# Minibinder variants against bacterial tRNA(Ile)-lysidine synthase

The target is bacterial tRNA(Ile)-lysidine synthase.

Target sequence: MYRPIESNSADSENKVPVDNLLQKLHKNWEHYQLAVTAEDNRNSTAAKKPLTVIVCVSGGSDSVALLHLLERQRTLLNLEPHLLHFNHQLRLEAVQEQDFVRSLADQYEIPFHHKIAKHLKSGQPALQESAREWRIEESRKLLKYLGGGRIATGHQADDQLETLLLKLLRGTHISNLQGMQWTNEDFIRPLLNFRKTELQEYLKTNQLTWMEDTSNHSTAYLRNRVRLELIPLLEELTRQGLHSRINDLSEQSSLLREFLDSDYKNWQQNHKNPAADFQDVLPVKVLEQANDLLQQEILHNFITARTGQALSYRKLQNIFAQLRTGNNLWEIHLSQEWKIQKSGKNLCLWQNQQQ

Starting binder: MRVVRSDEDSPWELVRLEELPGGRVKVTFRRRASEDGEEVEVIQPESFLLPPDRPGRDYEVIIDLNDDGSLWVTSRRVPRRR

Computed backbone of the complex, before any changes:
Amino acid sequence: MYRPIESNSADSENKVPVDNLLQKLHKNWEHYQLAVTAEDNRNSTAAKKPLTVIVCVSGGSDSVALLHLLERQRTLLNLEPHLLHFNHQLRLEAVQEQDFVRSLADQYEIPFHHKIAKHLKSGQPALQESAREWRIEESRKLLKYLGGGRIATGHQADDQLETLLLKLLRGTHISNLQGMQWTNEDFIRPLLNFRKTELQEYLKTNQLTWMEDTSNHSTAYLRNRVRLELIPLLEELTRQGLHSRINDLSEQSSLLREFLDSDYKNWQQNHKNPAADFQDVLPVKVLEQANDLLQQEILHNFITARTGQALSYRKLQNIFAQLRTGNNLWEIHLSQEWKIQKSGKNLCLWQNQQQ
Amino acid sequence: MRVVRSDEDSPWELVRLEELPGGRVKVTFRRRASEDGEEVEVIQPESFLLPPDRPGRDYEVIIDLNDDGSLWVTSRRVPRRR
């Protein structure tokens, strides 16, 4: 009986004894409209259907915290959670991770879905890049199977900072200096403004366990140095506000991206398709009629749509520099697989492994 | 009890599940709408495919083979009706 009541009147008016992260998640859910789908029609019929949310759980702290936070607000947010786990390997660690994640689903009495990648392990780098695309596609297949909803991942503020700094170091167009979005098609990232340390403290306070996140130990040398060397130095130099200052730049970049996307969409609507069978040709005249910023966007989309390769600002400028020479014939190699060529009045994309 | 099947819309039908030594299972799939009855066998640890066999809990387990060789597994408790 020795919790004096004297402070409850002041603190309870201002601070309910609820985990601060639960309130932060609830605010994110409403502010960023994480639940908004084609099922906004809450005023149509009697019973509102719970929102299906596929929660992607690797077993690491971020994903376990996401699951727990959403489960504790299941009734308030009117959710029907489903747990999705990807097993990429047939090694013992993959079994332990899958078993741990299954135990969470059993504990919360939610459906457990898991996808097992091909039965052969492969050390090929191209397969790892394909693994991300595979996860996205399989998540969408599950969502369609469940009748719609949202797919939630545990990406958080430190992941965001790493991503933005890597983009700066790589050299990116100012309109593409954004991190991950809160929503992207079917995907939501409810934890984007949570620090990893906050999520781990939350789990410890609630006596929850997690597995070491081996995916955090990416083999990418530069990302590891950004996390372990650059970010600590920047935090020391800025003292406070590193995340907010970088996020401010990212927000300005996002506004520019929205403007460019709208301008590009209007450009697309005003231009007819060229000859039907080939999408690898862009007439230079059509490009030159646009303002400079839109020209960059048109060229970037022309290349990305066919090749899947994002271009740096520098590479785009190299292409424009060649266009300004006025020469009728030149080529630039974009990768081992692709080149862009000017032939007469047209830019053409060519795949290198012919014949 | 664990009732195991493939999804009705999957191009591969699960036709057999056989226990193997060492806690493994062999799952045999047959291509639907194939007159030659093409079959593919996949061997996996049982713990990858099936929830623990627990008294008083029944599961429906759906195991589907994709054309790229990956597996999709869903488990849920069987409703108490039936």

All structures and binding effects described here are computed predictions, not laboratory measurements.

## The pairing strand and its neighbor

Trial 1 makes the edit Tyr59→Lys in binder strand 5, where the tyrosine hydrogen-bonds to target Asp106. Predicted binding is about the same, and the starting design remains the parent, the running best on which edits are made. Lysine forms a salt bridge with Asp106, apparently trading one polar contact for a comparable one.

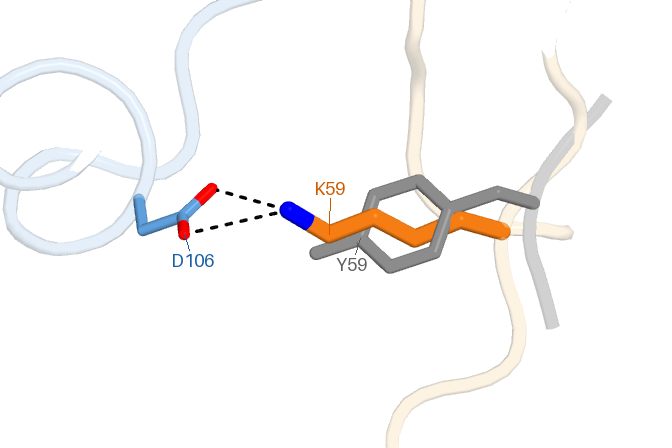
Tyr59→Lys beside target Asp106, with the old side chain in gray, the new one in orange and target residues in blue. Only one of the repeated predictions is pictured each time, with dashes for its possible hydrogen bonds; the text goes by what most predictions agree on, which may be fewer bonds.

Trial 2, Arg77→Ser, replaces a strand 6 residue that forms a salt bridge with target Glu109. The predicted effect is positive, and this variant becomes the parent. Serine hydrogen-bonds to target Asp106, while binder Asp7 and Phe48 gain contacts with target Tyr145 and Gln89, respectively. The shorter side chain may let the binder settle into a better position.

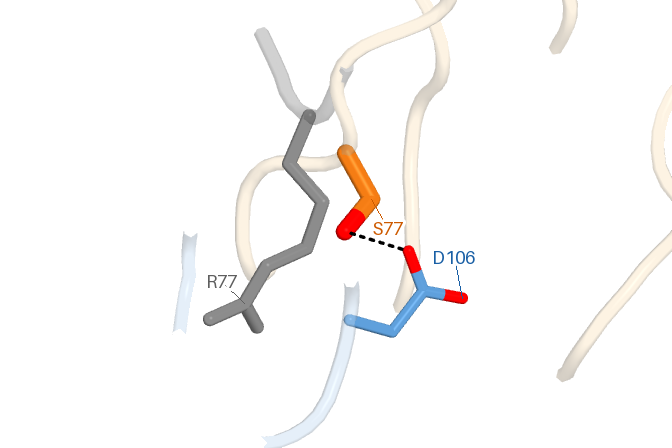
Arg77→Ser near target Asp106, with the old binder superimposed on the new pose.

In trial 3, Ser75→Gln alters a strand 6 residue whose backbone pairs with that of target Phe112. The edit is predicted to be harmless but offers no gain, so the parent stays. Glutamine preserves the pairing and hydrogen-bonds to target Arg102. Binder Pro51 loses its contact with that arginine, which may cancel the benefit.

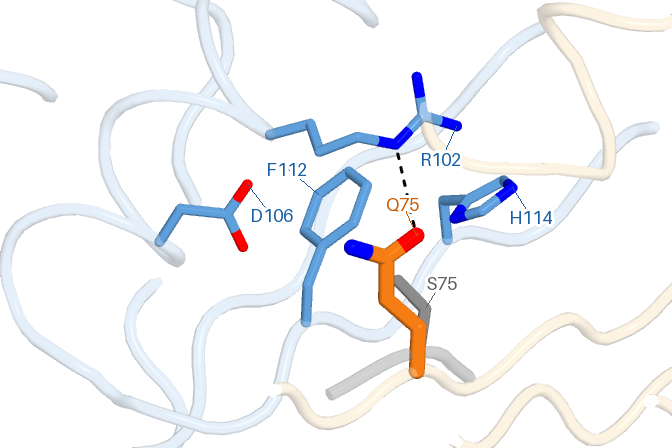
Ser75→Gln among target Arg102, Asp106, Phe112 and His114.

Trial 4 is Val73→Met, on the same strand. Valine lies against target His114 and pairs with its backbone. The predicted effect is neutral, and valine is retained. Methionine additionally reaches target Ile116, but the backbone bond, which both residues supply, probably matters more.

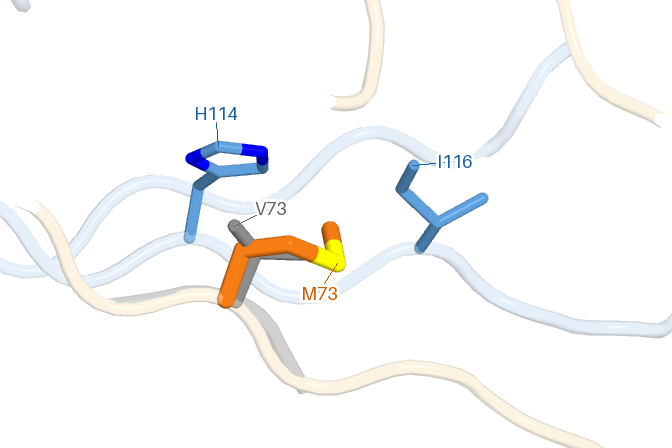
Val73→Met with target His114 and Ile116.

Trial 5, Asn66→Glu, changes a strand 5 residue that only grazes target Glu138. Predicted binding is much stronger, and the edit joins Ser77 in the parent. Glutamate itself just brushes target Lys115, but binder Ser70 now hydrogen-bonds to that lysine, and binder Asp68 no longer sits near the like charge of target Glu138. Binder Trp72 exchanges target Tyr145 for Leu84, and target Asp106 gains a contact from binder Arg57 while losing its hydrogen bond to Ser77. The benefit may come from a better local arrangement of charges.

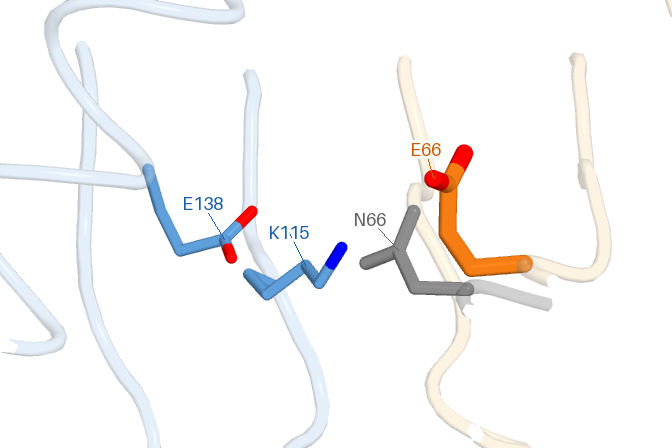
Asn66→Glu near target Lys115 and Glu138.

## The helix-facing loop and the strand before it

Trial 6, Leu49→Val, shortens a binder loop residue in light contact with target Gln98, His114 and Ile116. The edit is predicted to be harmful and is dropped. Valine no longer reaches Gln98, and binder Arg54 replaces Arg57 at target Asp106. Branching close to the backbone may suit this loop poorly.

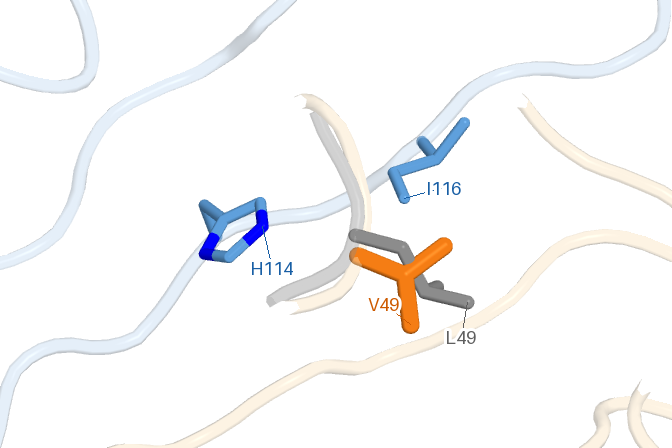
Leu49→Val beside target His114 and Ile116.

Trial 7 tests Phe48→Ser. The ring rests against target Gln89, Ala94 and Val95, while the residue's backbone hydrogen-bonds to target Gln98 and His114. Predicted binding is weaker, so phenylalanine stays. Serine keeps those backbone bonds but loses the packing, and binder Ser47 loses its own bond to Gln98. Serine is probably too small to cover this surface.

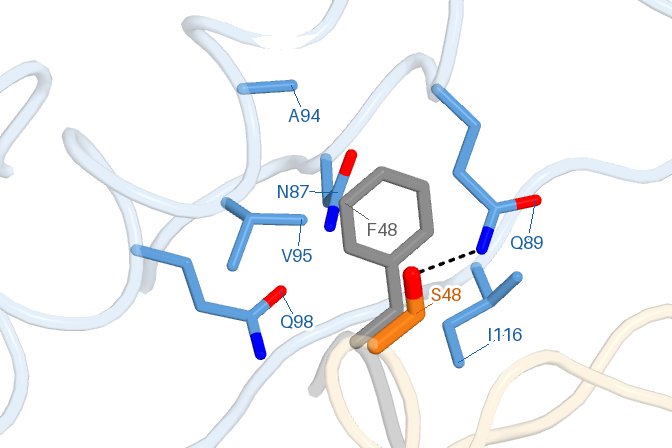
Phe48→Ser with target Asn87, Gln89, Ala94, Val95, Gln98 and Ile116.

In trial 8, Pro51→Trp replaces a loop proline that leans on target Arg102. This is predicted to destabilize the complex greatly, and the parent is unchanged. Tryptophan still meets Arg102, but binder Ser47, Arg57 and Arg76 lose contacts with target Val95, Asp106 and Pro111, respectively. Added bulk or lost rigidity may disturb how the binder sits.

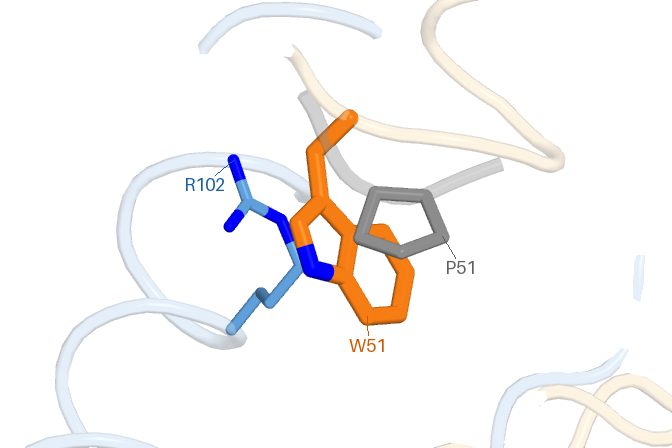
Pro51→Trp next to target Arg102.

Trial 9, Gln44→Ser, edits a strand 4 residue that hydrogen-bonds to target Gln89. The predicted effect is strongly negative, and the edit is discarded. Serine makes no lasting target contact, presumably because it cannot span the gap. Binder Ser47 also parts from target Val95, as does binder Trp72 from target Leu142.

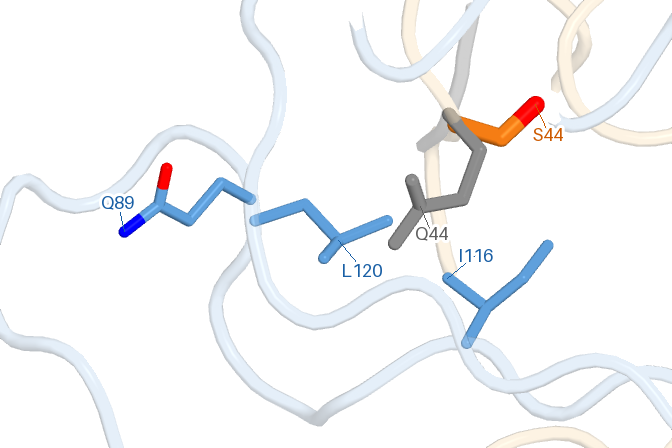
Gln44→Ser with target Gln89, Ile116 and Leu120.

Trial 10 makes Pro45→Gln at the next position, where proline has no persistent contact with the target. Predicted binding is far weaker, so proline remains. Glutamine skims target Lys118 and new salt bridges appear elsewhere, but binder Ser47 loses its hold on target Val95 and Gln98, and binder Asp7 its bond to target Tyr145. The proline likely helps shape the loop that follows it.

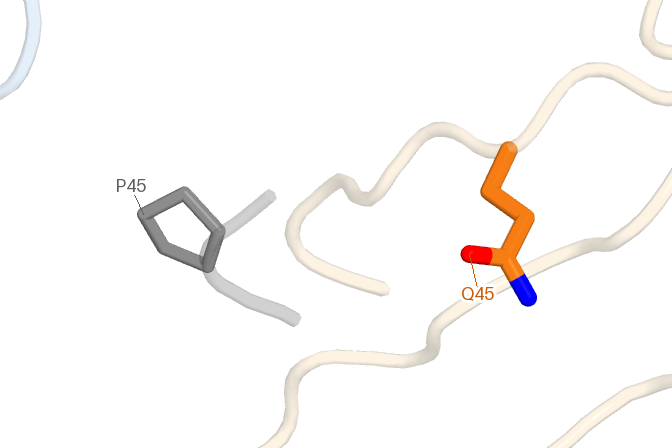
Pro45→Gln, with the old binder superimposed on the new pose and no target residue near enough to draw.

## The central interface and its periphery

Trial 11, Thr74→Lys, concerns a strand 6 threonine that sits against target His113 and hydrogen-bonds to it. The edit is predicted to be very harmful and is not kept. Lysine touches target His113 and Tyr145 but lacks the hydrogen bond, and binder Asp68 again approaches target Glu138. A short hydroxyl-bearing side chain seems to fit better than a long, charged one.

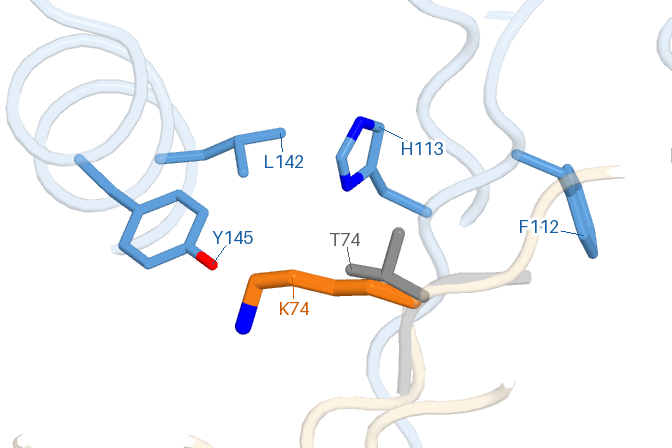
Thr74→Lys among target Phe112, His113, Leu142 and Tyr145.

Trial 12, Phe48→Arg, returns to the loop ring that covers target Gln89, Ala94 and Val95. Predicted binding is essentially unchanged, and the parent keeps phenylalanine. Arginine lies along target Ile116 and Leu120, hydrogen-bonds to the backbone of target Asn87 and forms a salt bridge with target Glu129. Unlike serine, it appears long enough to replace the ring's contacts with its own.

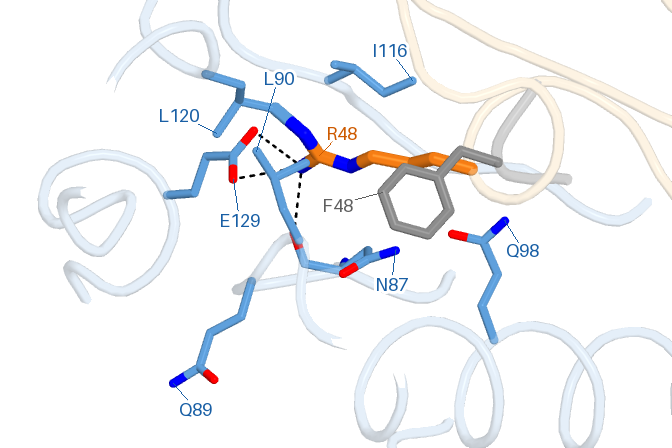
Phe48→Arg with target residues including Asn87, Ile116, Leu120 and Glu129.

In trial 13, Trp72→Leu replaces a strand 6 side chain that spans target Leu84, His114, Lys115, Glu138 and Leu142. The predicted effect is negative, so tryptophan stays. Leucine retains only the Lys115 contact, and binder Ser70 loses its hydrogen bond to that lysine. This patch seems to need breadth as well as hydrophobicity.

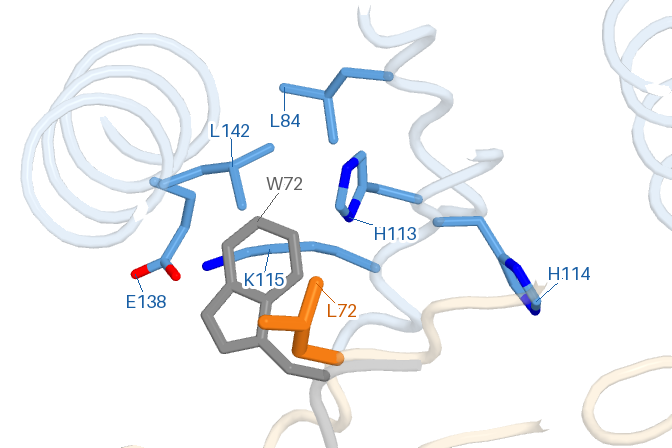
Trp72→Leu with target Leu84, His113, His114, Lys115, Glu138 and Leu142.

Trial 14 is Arg76→Ala, at a strand 6 position that rests on target Pro111. The edit is predicted to destabilize the complex severely and is rejected. The variant cannot be placed reliably on the target, so its contacts are unknown. Arginine's long side chain may help secure this end of the strand.

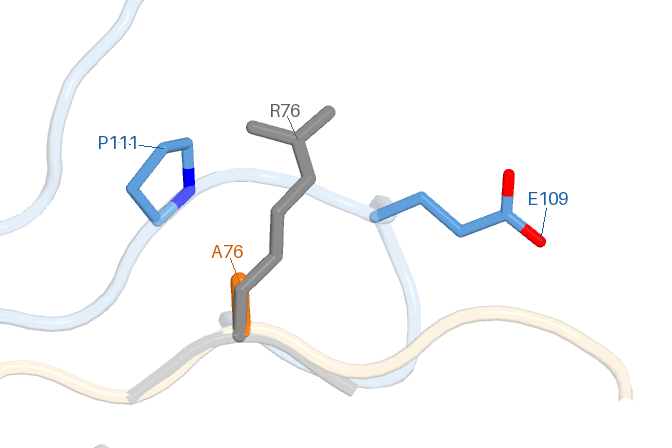
Arg76→Ala near target Glu109 and Pro111.

Trial 15, Arg24→Leu, changes a strand 3 residue with no sustained target contact. Predicted binding is weaker, and the parent stands. Leucine does not engage the target either, although binder Arg57 loses touch with target Asp106. The contacts do not clearly explain this result.

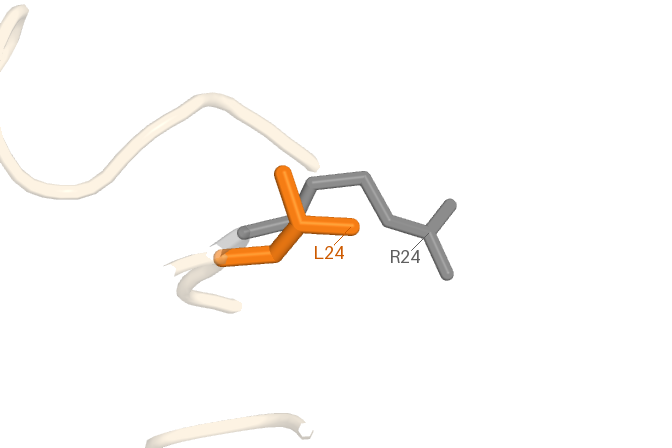
Arg24→Leu, with no target residue close enough to show.

## The whole interface

The best design carries Arg77→Ser and Asn66→Glu, and its predicted binding is much stronger than that of the starting binder, with a confidently modelled interface.

Final binder: MRVVRSDEDSPWELVRLEELPGGRVKVTFRRRASEDGEEVEVIQPESFLLPPDRPGRDYEVIIDLEDDGSLWVTSRSVPRRR

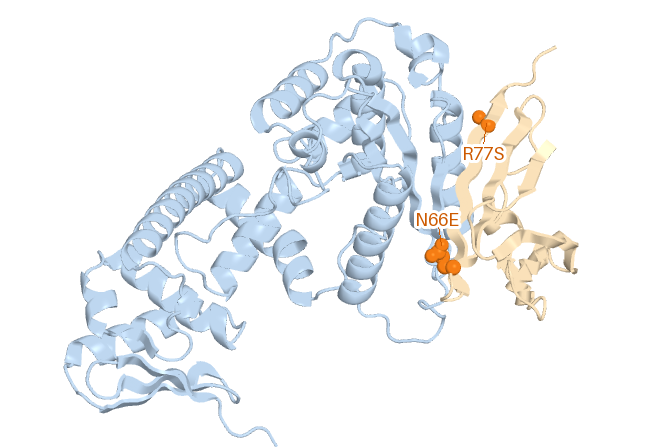
The final complex, with the target in pale blue, the binder in pale orange and the side chains from Asn66→Glu and Arg77→Ser as orange spheres.

The predictions favor a binder that pairs with the target's strand, through backbone bonds from binder Leu71, Val73 and Ser75 to target Ile116, His114 and Phe112. Along that binder strand they favor a broad aromatic at 72, a small hydrogen-bonding residue at 74, arginine over alanine at 76 and serine over arginine at 77. Nearby, glutamate at 66 suits the surroundings of target Lys115.

In and before the binder loop, they favor glutamine at 44 to reach target Gln89, a large side chain such as phenylalanine or arginine at 48, leucine at 49 and prolines at 45 and 51. Binder positions 59, 73 and 75 tolerate the alternatives tried. The changes to avoid are shrinking residues 44, 48, 49, 72 or 76, replacing those prolines and placing lysine at 74. Even a residue without direct target contact, such as binder Arg24, should not be assumed free to change.